# Designing a minibinder for a hemerythrin-like domain

A helical surface that mixes greasy and charged side chains sets a binder a double problem: it must cover the nonpolar patches without leaving buried charges short of partners. Here that surface belongs to a hemerythrin-like domain-containing protein from unclassified Comamonadaceae, and the binder is an 83-residue helical minibinder. All structures and outcomes below are computed predictions, untested in the laboratory.

Target sequence: MSFQWMDDYASGNAVLDTAKKSLFELSEKLEATDDWIALRHVILALYKEMKALFEIEEAWMREAKYAARDVHCQQHADFLERLADRSTDVGKGHMNKKAILKVMTEWAQNHVPGEDAALTRVVQPQS

Starting binder: NDDNSPEGKKKRIKEAEKEFKKKIKKAGNKLEAFVVVFEELDVMEEIVGGNYKVLKKFEKAAYKVFDKAVKAIKKAKKEAKKQ

The starting binder meets the target through its second and third helices. Each round edits the template, meaning the best design so far, and is judged against it. Edited residues always belong to the binder.

## Round 1: F38Y

F38, on helix 2, rests against the target's R40, I43, L44 and S87. What does adding a hydroxyl to its ring do?

Result: Predicted affinity holds about level, and the edit is not kept. Y38 still meets the target's R40, I43 and L44 and hydrogen-bonds to the backbone of S87. The new bond may only repay the cost of taking the hydroxyl out of water.

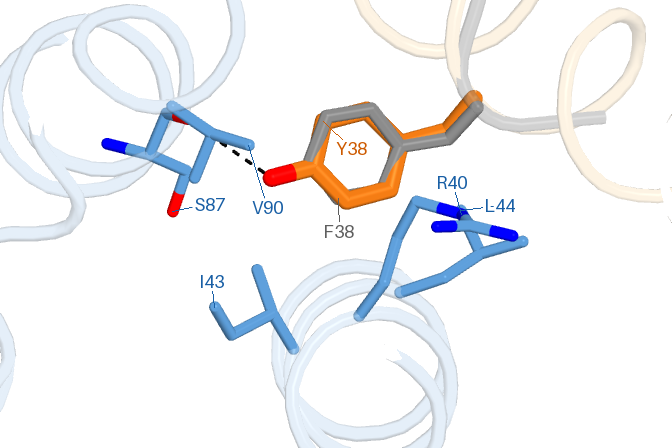
F38Y beside target R40, I43, L44, S87 and V90, with the old side chain gray, the new one orange and target residues blue. Dashes in these pictures mark polar contacts in a single prediction; the description keeps to bonds found in a majority of the models.

## Round 2: F34L, F38R, D42H, E59K

F34 covers the target's Y47, A84, S87 and T88, while F38 lies against I43 and L44. D42 pairs with target R40 and H41, and E59 touches W36 and G91. How does the binder fare with all four replaced?

Result: Computed binding goes down sharply, and no reliable complex emerges. Losing two rings and adding positive charge near target R40 are plausible causes, though none is isolated.

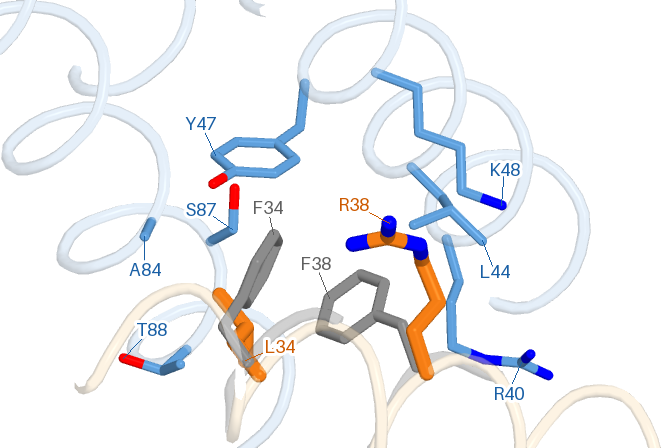
F38R and F34L overlaid on the template's pose, near target R40, L44, Y47 and S87.

## Round 3: L31N, F34L, D42W

L31 contacts the target's Y47 and L80, F34 shares Y47, and D42 forms a salt bridge with R40. What follows from an amide, a leucine and an indole here?

Result: Predicted affinity falls steeply, leaving the binder's placement uncertain. F34L and the loss of the acid at 42 recur from round 2, making both suspects.

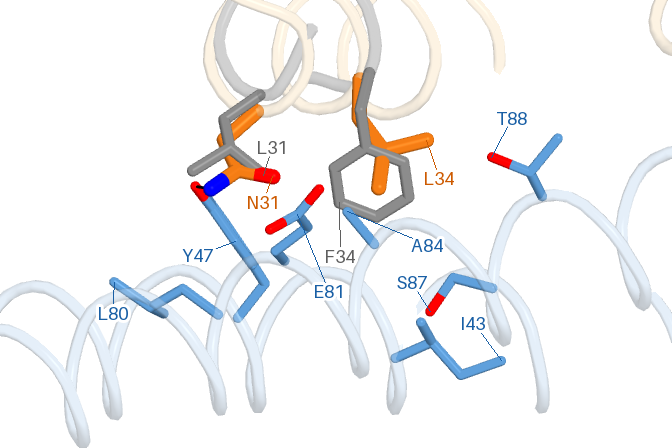
F34L and L31N near target Y47, L80, A84 and S87.

## Round 4: F38Y, E46K, V65A

F38 sits against the target's R40, I43, L44 and S87. Neither E46 (helix 2) nor V65 (helix 3) makes a lasting target contact. What do the three edits do together?

Result: They are predicted to strengthen binding, and all enter the template. Y38 bonds to the target's S87 backbone and also reaches M95, while K46 and A65 stay clear. Since F38Y alone was neutral, the gain seems to need at least one of the other edits, perhaps acting through overall charge or helix packing.

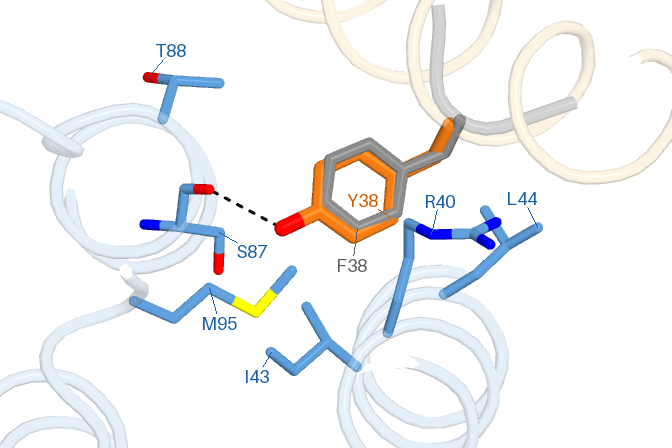
F38Y among target R40, I43, L44, S87, T88 and M95.

## Round 5: K30N, V35W, D42L, E45L

K30 forms salt bridges with the target's E81 and D85, and V35 touches Y47. D42 and E45 hydrogen-bond to target H41, with E45 also meeting I37 and R40. What happens when three charges go and the valine grows?

Result: Computed binding drops a long way, with no dependable docking. Lost charge pairs, crowding by tryptophan, or both could be responsible.

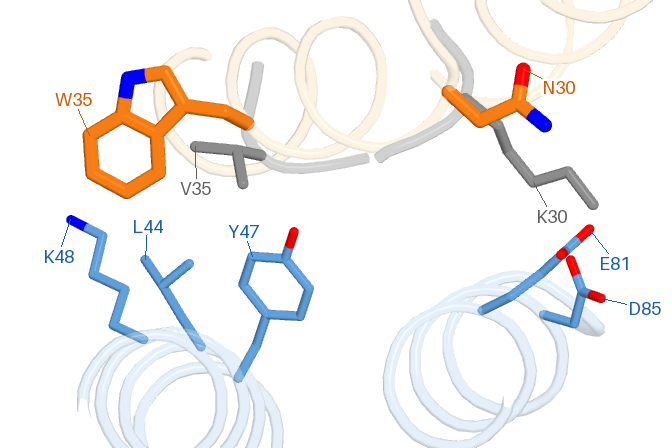
V35W and K30N superimposed on the template's pose, near target Y47, E81 and D85.

## Round 6: V35K, L41E, K56V, E59I

V35 leans on the target's Y47 and L41 on its R40. On helix 3, K56 and E59 both touch target W36. What if charged and nonpolar character trade places?

Result: The set is predicted to weaken binding greatly, and the complex is unresolved. Charges at 35 and 41 may be costly to bury, but the helix 3 edits could also contribute.

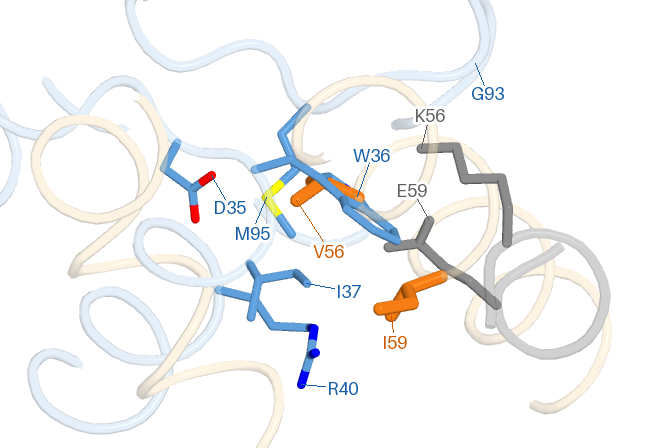
E59I and K56V laid over the template's pose, near target W36, I37 and R40.

## Round 7: E45A, L55I, F66M

E45 engages the target's I37, R40 and H41. L55 contacts target W36 and I37, and F66 rests on T88. How do these substitutions compare?

Result: Predicted affinity falls. A45 keeps only target I37, I55 only W36, and M66 still meets T88. The binder's E59 picks up a salt bridge with target R40, while its L41 loses touch with that arginine. Losing the polar bonds of E45 is one likely cost.

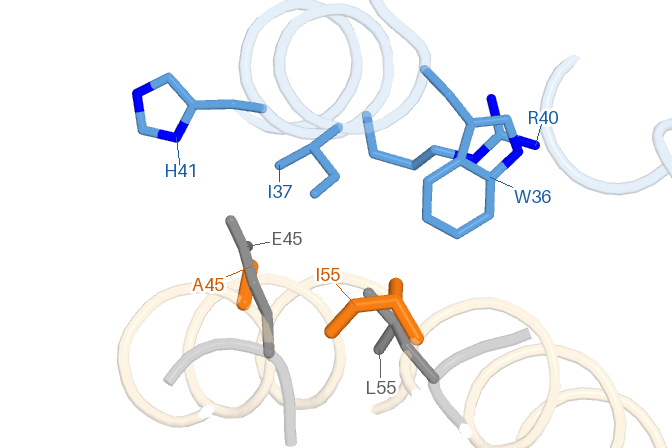
E45A and L55I beside target W36, I37, R40 and H41.

## Round 8: E45R

E45 lies on the target's I37, bridges to R40 and hydrogen-bonds to H41. What does reversing its charge do?

Result: This single edit sends computed binding far down, and no trustworthy pose remains. Arginine probably repels target R40, which the glutamate attracted.

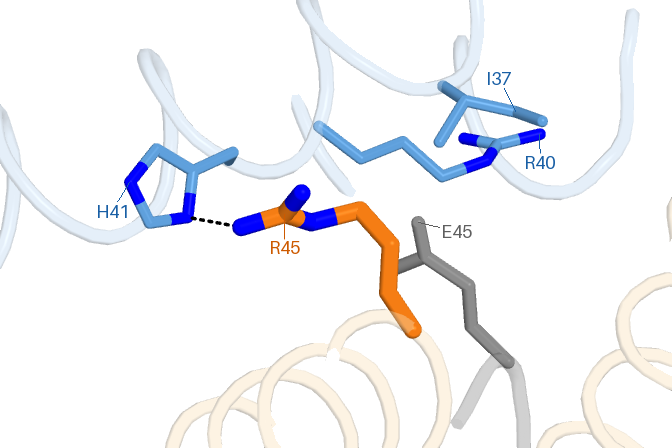
E45R near target I37, R40 and H41.

## Round 9: L31Y, L41Q, D42A, L55M

L31 touches the target's Y47 and L80, L41 its R40, and L55 its W36 and I37. D42 hydrogen-bonds to target H41. What comes of replacing three leucines and an aspartate?

Result: Predicted affinity falls heavily, with no settled binding mode. The acid at 42 is missing again, although the other edits may matter as much.

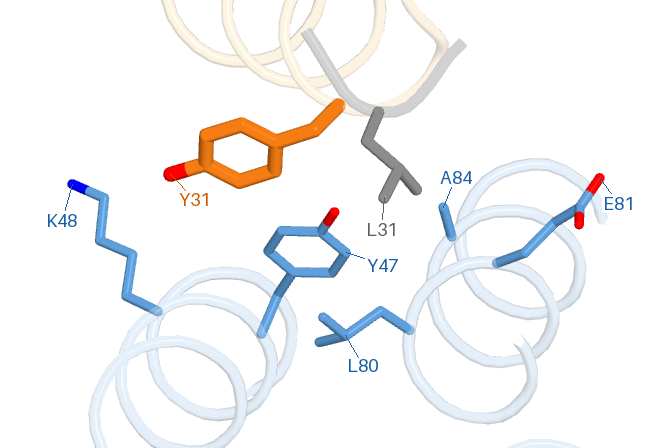
L31Y near target Y47, L80, E81 and A84.

## Round 10: G8S

G8 is on helix 1 and has no regular contact with the target. Does serine make a difference?

Result: Computed binding is essentially unchanged, so the template stands. S8 also lies away from the interface, which likely explains the indifference.

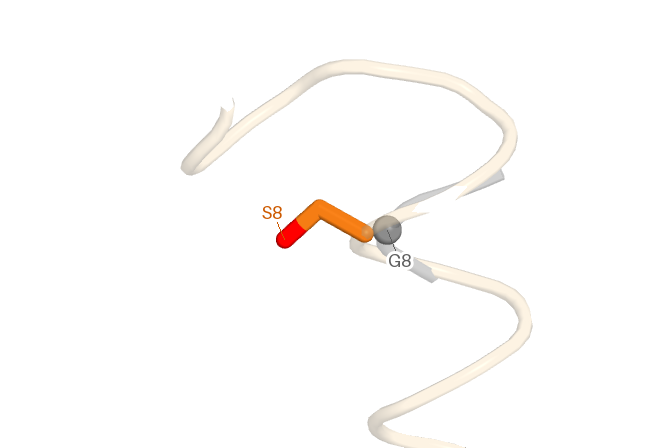
G8S, with no target residue near enough to draw.

## Round 11: F34M, V35A, Y38H, K56Q

F34 and V35 share the target's Y47, Y38 spans R40, I43, L44, S87 and M95, and K56 touches W36. How does the interface respond to smaller side chains?

Result: Together they are predicted to weaken binding severely, and the binder finds no convincing position. Shrinking three neighbors on helix 2 probably removes too much nonpolar surface.

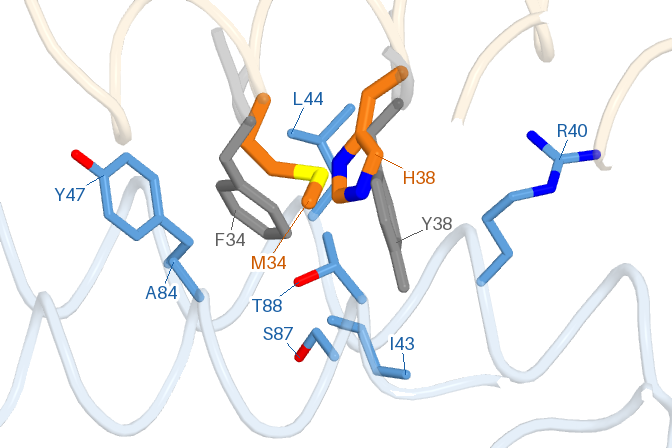
Y38H and F34M overlaid on the template's pose, near target I43, L44, Y47 and S87.

## Round 12: L31E, Y38W, E45L, F66H

L31 contacts the target's Y47 and L80, and Y38 bonds to its S87 backbone. E45 pairs with target R40 and H41, and F66 meets T88. What is the net effect of these edits?

Result: Computed binding goes down. E31 sits close to the target's like-charged E81, W38 fits but lacks the backbone bond, L45 keeps only I37, and H66 just grazes T88. These costs apparently outweigh gains elsewhere, including a salt bridge from binder D67 to target K92.

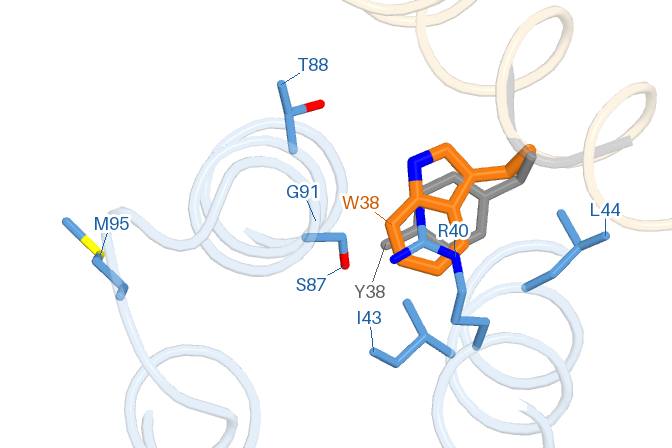
Y38W among target R40, I43, L44, S87 and M95.

## Round 13: E7A, L31N, K56R, K81A

L31 lies against the target's Y47 and L80, and K56 against its W36. The binder's E7 and K81 have no stable target contacts. Which way does this combination move the prediction?

Result: Predicted affinity rises, and all four edits are carried forward. N31 hydrogen-bonds to target Y47, while R56, A7 and A81 make no persistent contact. The binder's Y52 lets go of target W36, and its L55 of I37. The new bond may help, but its share is unknown. L31N also appeared in round 3, so that loss may have come from its companions.

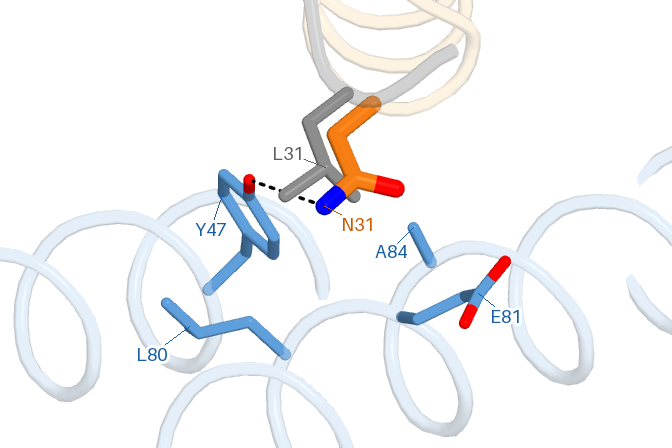
L31N beside target Y47, L80, E81 and A84.

## Round 14: E59L

E59 now only brushes the target's W36. What does leucine do beside that ring?

Result: The edit is predicted to weaken binding and is dropped. L59 does settle against target W36, so the contacts do not account for the loss.

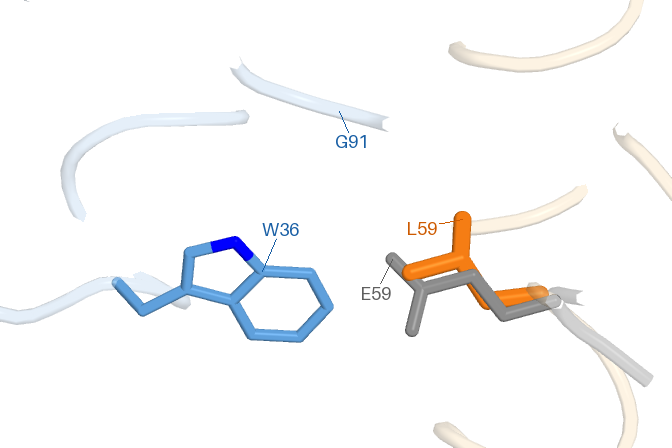
E59L near target W36 and G91.

## Round 15: E59V

The same glutamate, at the fringe of target W36, becomes a short, branched valine. How does that fare?

Result: Computed binding goes down again. V59 makes only glancing contact with target G91. Both edits remove a negative charge, which may attract target R40 from a distance or suit an exposed position.

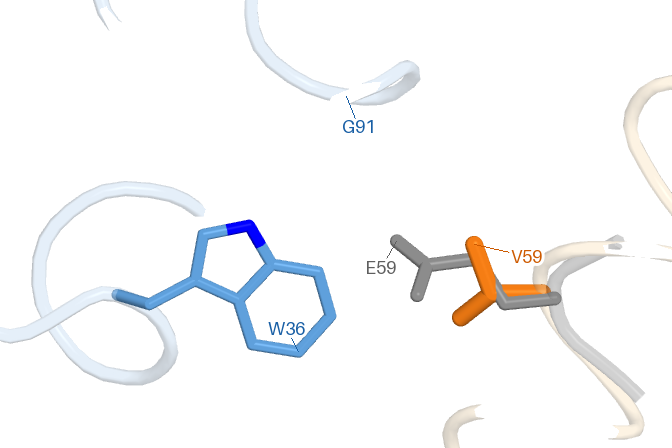
E59V near target W36 and G91.

## Round 16: Y38Q, L41Y, E45K, E59Q

Y38 contacts the target's R40, I43, L44 and S87, and L41 also touches R40. E45 now meets only target I37, and E59 skims W36. What happens when all four change?

Result: Predicted affinity falls drastically, and the pose becomes unreliable. A positive charge at 45 echoes round 8, and losing the ring at 38 may add to the damage.

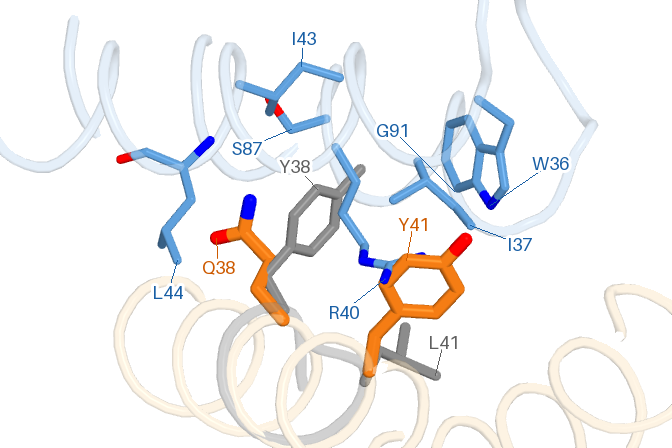
Y38Q and L41Y superimposed on the template's pose, near target R40, I43, L44 and S87.

## Round 17: N31H, K46E, A72K

N31 hydrogen-bonds to the target's Y47, while K46 and A72 make no sustained target contact. What do a histidine and two charge changes bring?

Result: Computed binding goes down markedly. Yet H31 bonds to target Y47 and E81 and touches L80 and A84, and binder L41 gains a backbone hydrogen bond with target R40. E46 and K72 remain out of contact. The contacts leave the loss unexplained, although K46E does undo an edit from round 4.

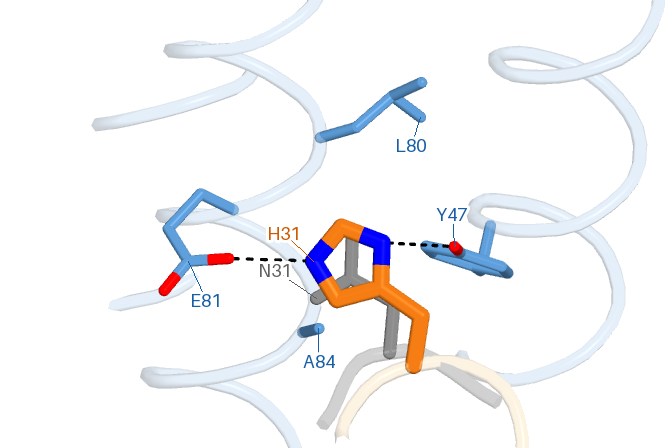
N31H beside target Y47, L80, E81 and A84.

## Round 18: D42E

D42 hydrogen-bonds to the target's H41. What does one extra methylene do, with the charge unchanged?

Result: Predicted affinity rises, and the edit is kept. E42 rests against target H41 in place of the hydrogen bond, and binder E39 gains packing against target K48. The longer acid may let helix 2 seat more comfortably.

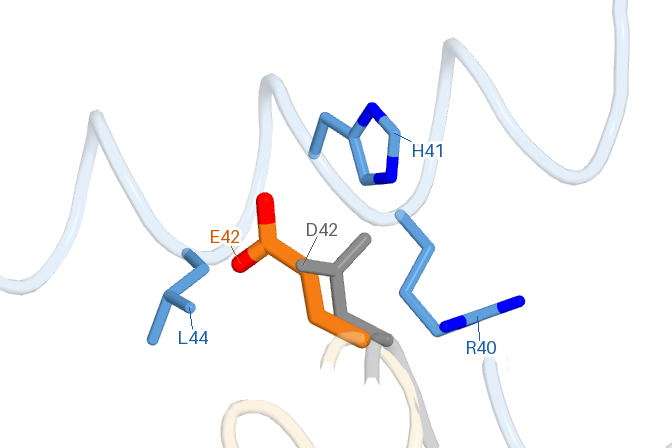
D42E near target R40, H41 and L44.

## The final design

The round 18 design is the best overall, with a confidently modelled interface and predicted affinity far above that of the start. It carries E7A, L31N, F38Y, D42E, E46K, K56R, V65A and K81A.

Final binder: NDDNSPAGKKKRIKEAEKEFKKKIKKAGNKNEAFVVVYEELEVMEKIVGGNYKVLRKFEKAAYKAFDKAVKAIKKAKKEAAKQ

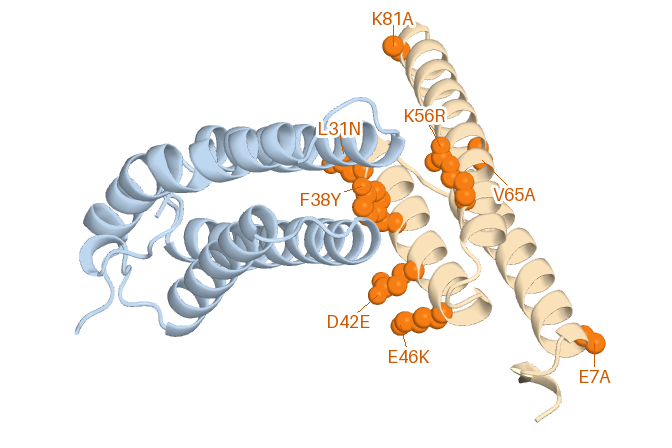
The final complex, with the target pale blue, the binder pale orange and side chains that differ from the start as orange spheres.

## What this target wants

The predictions favor a nonpolar, aromatic center on binder helix 2. F34 and V35 cover target Y47, while phenylalanine or tyrosine at 38 lies against R40, I43, L44 and S87, with L41 alongside. On helix 3, Y63 and F66 cover target T88. Support for most of these comes from contacts and grouped edits.

Around that center, the models favor complementary polar groups: binder K30 facing target E81 and D85, N31 bonding to Y47, E39 facing K48, and D67 facing K92. The clearest preferences, from single edits, are glutamate over aspartate at 42, over arginine at 45, and over leucine or valine at 59.

The predictions argue against positive charge at 45 and, less firmly, against an acid at 31, removing the acid at 42, or giving up the rings at 34 and 38. Extra contacts alone do not ensure higher predicted affinity.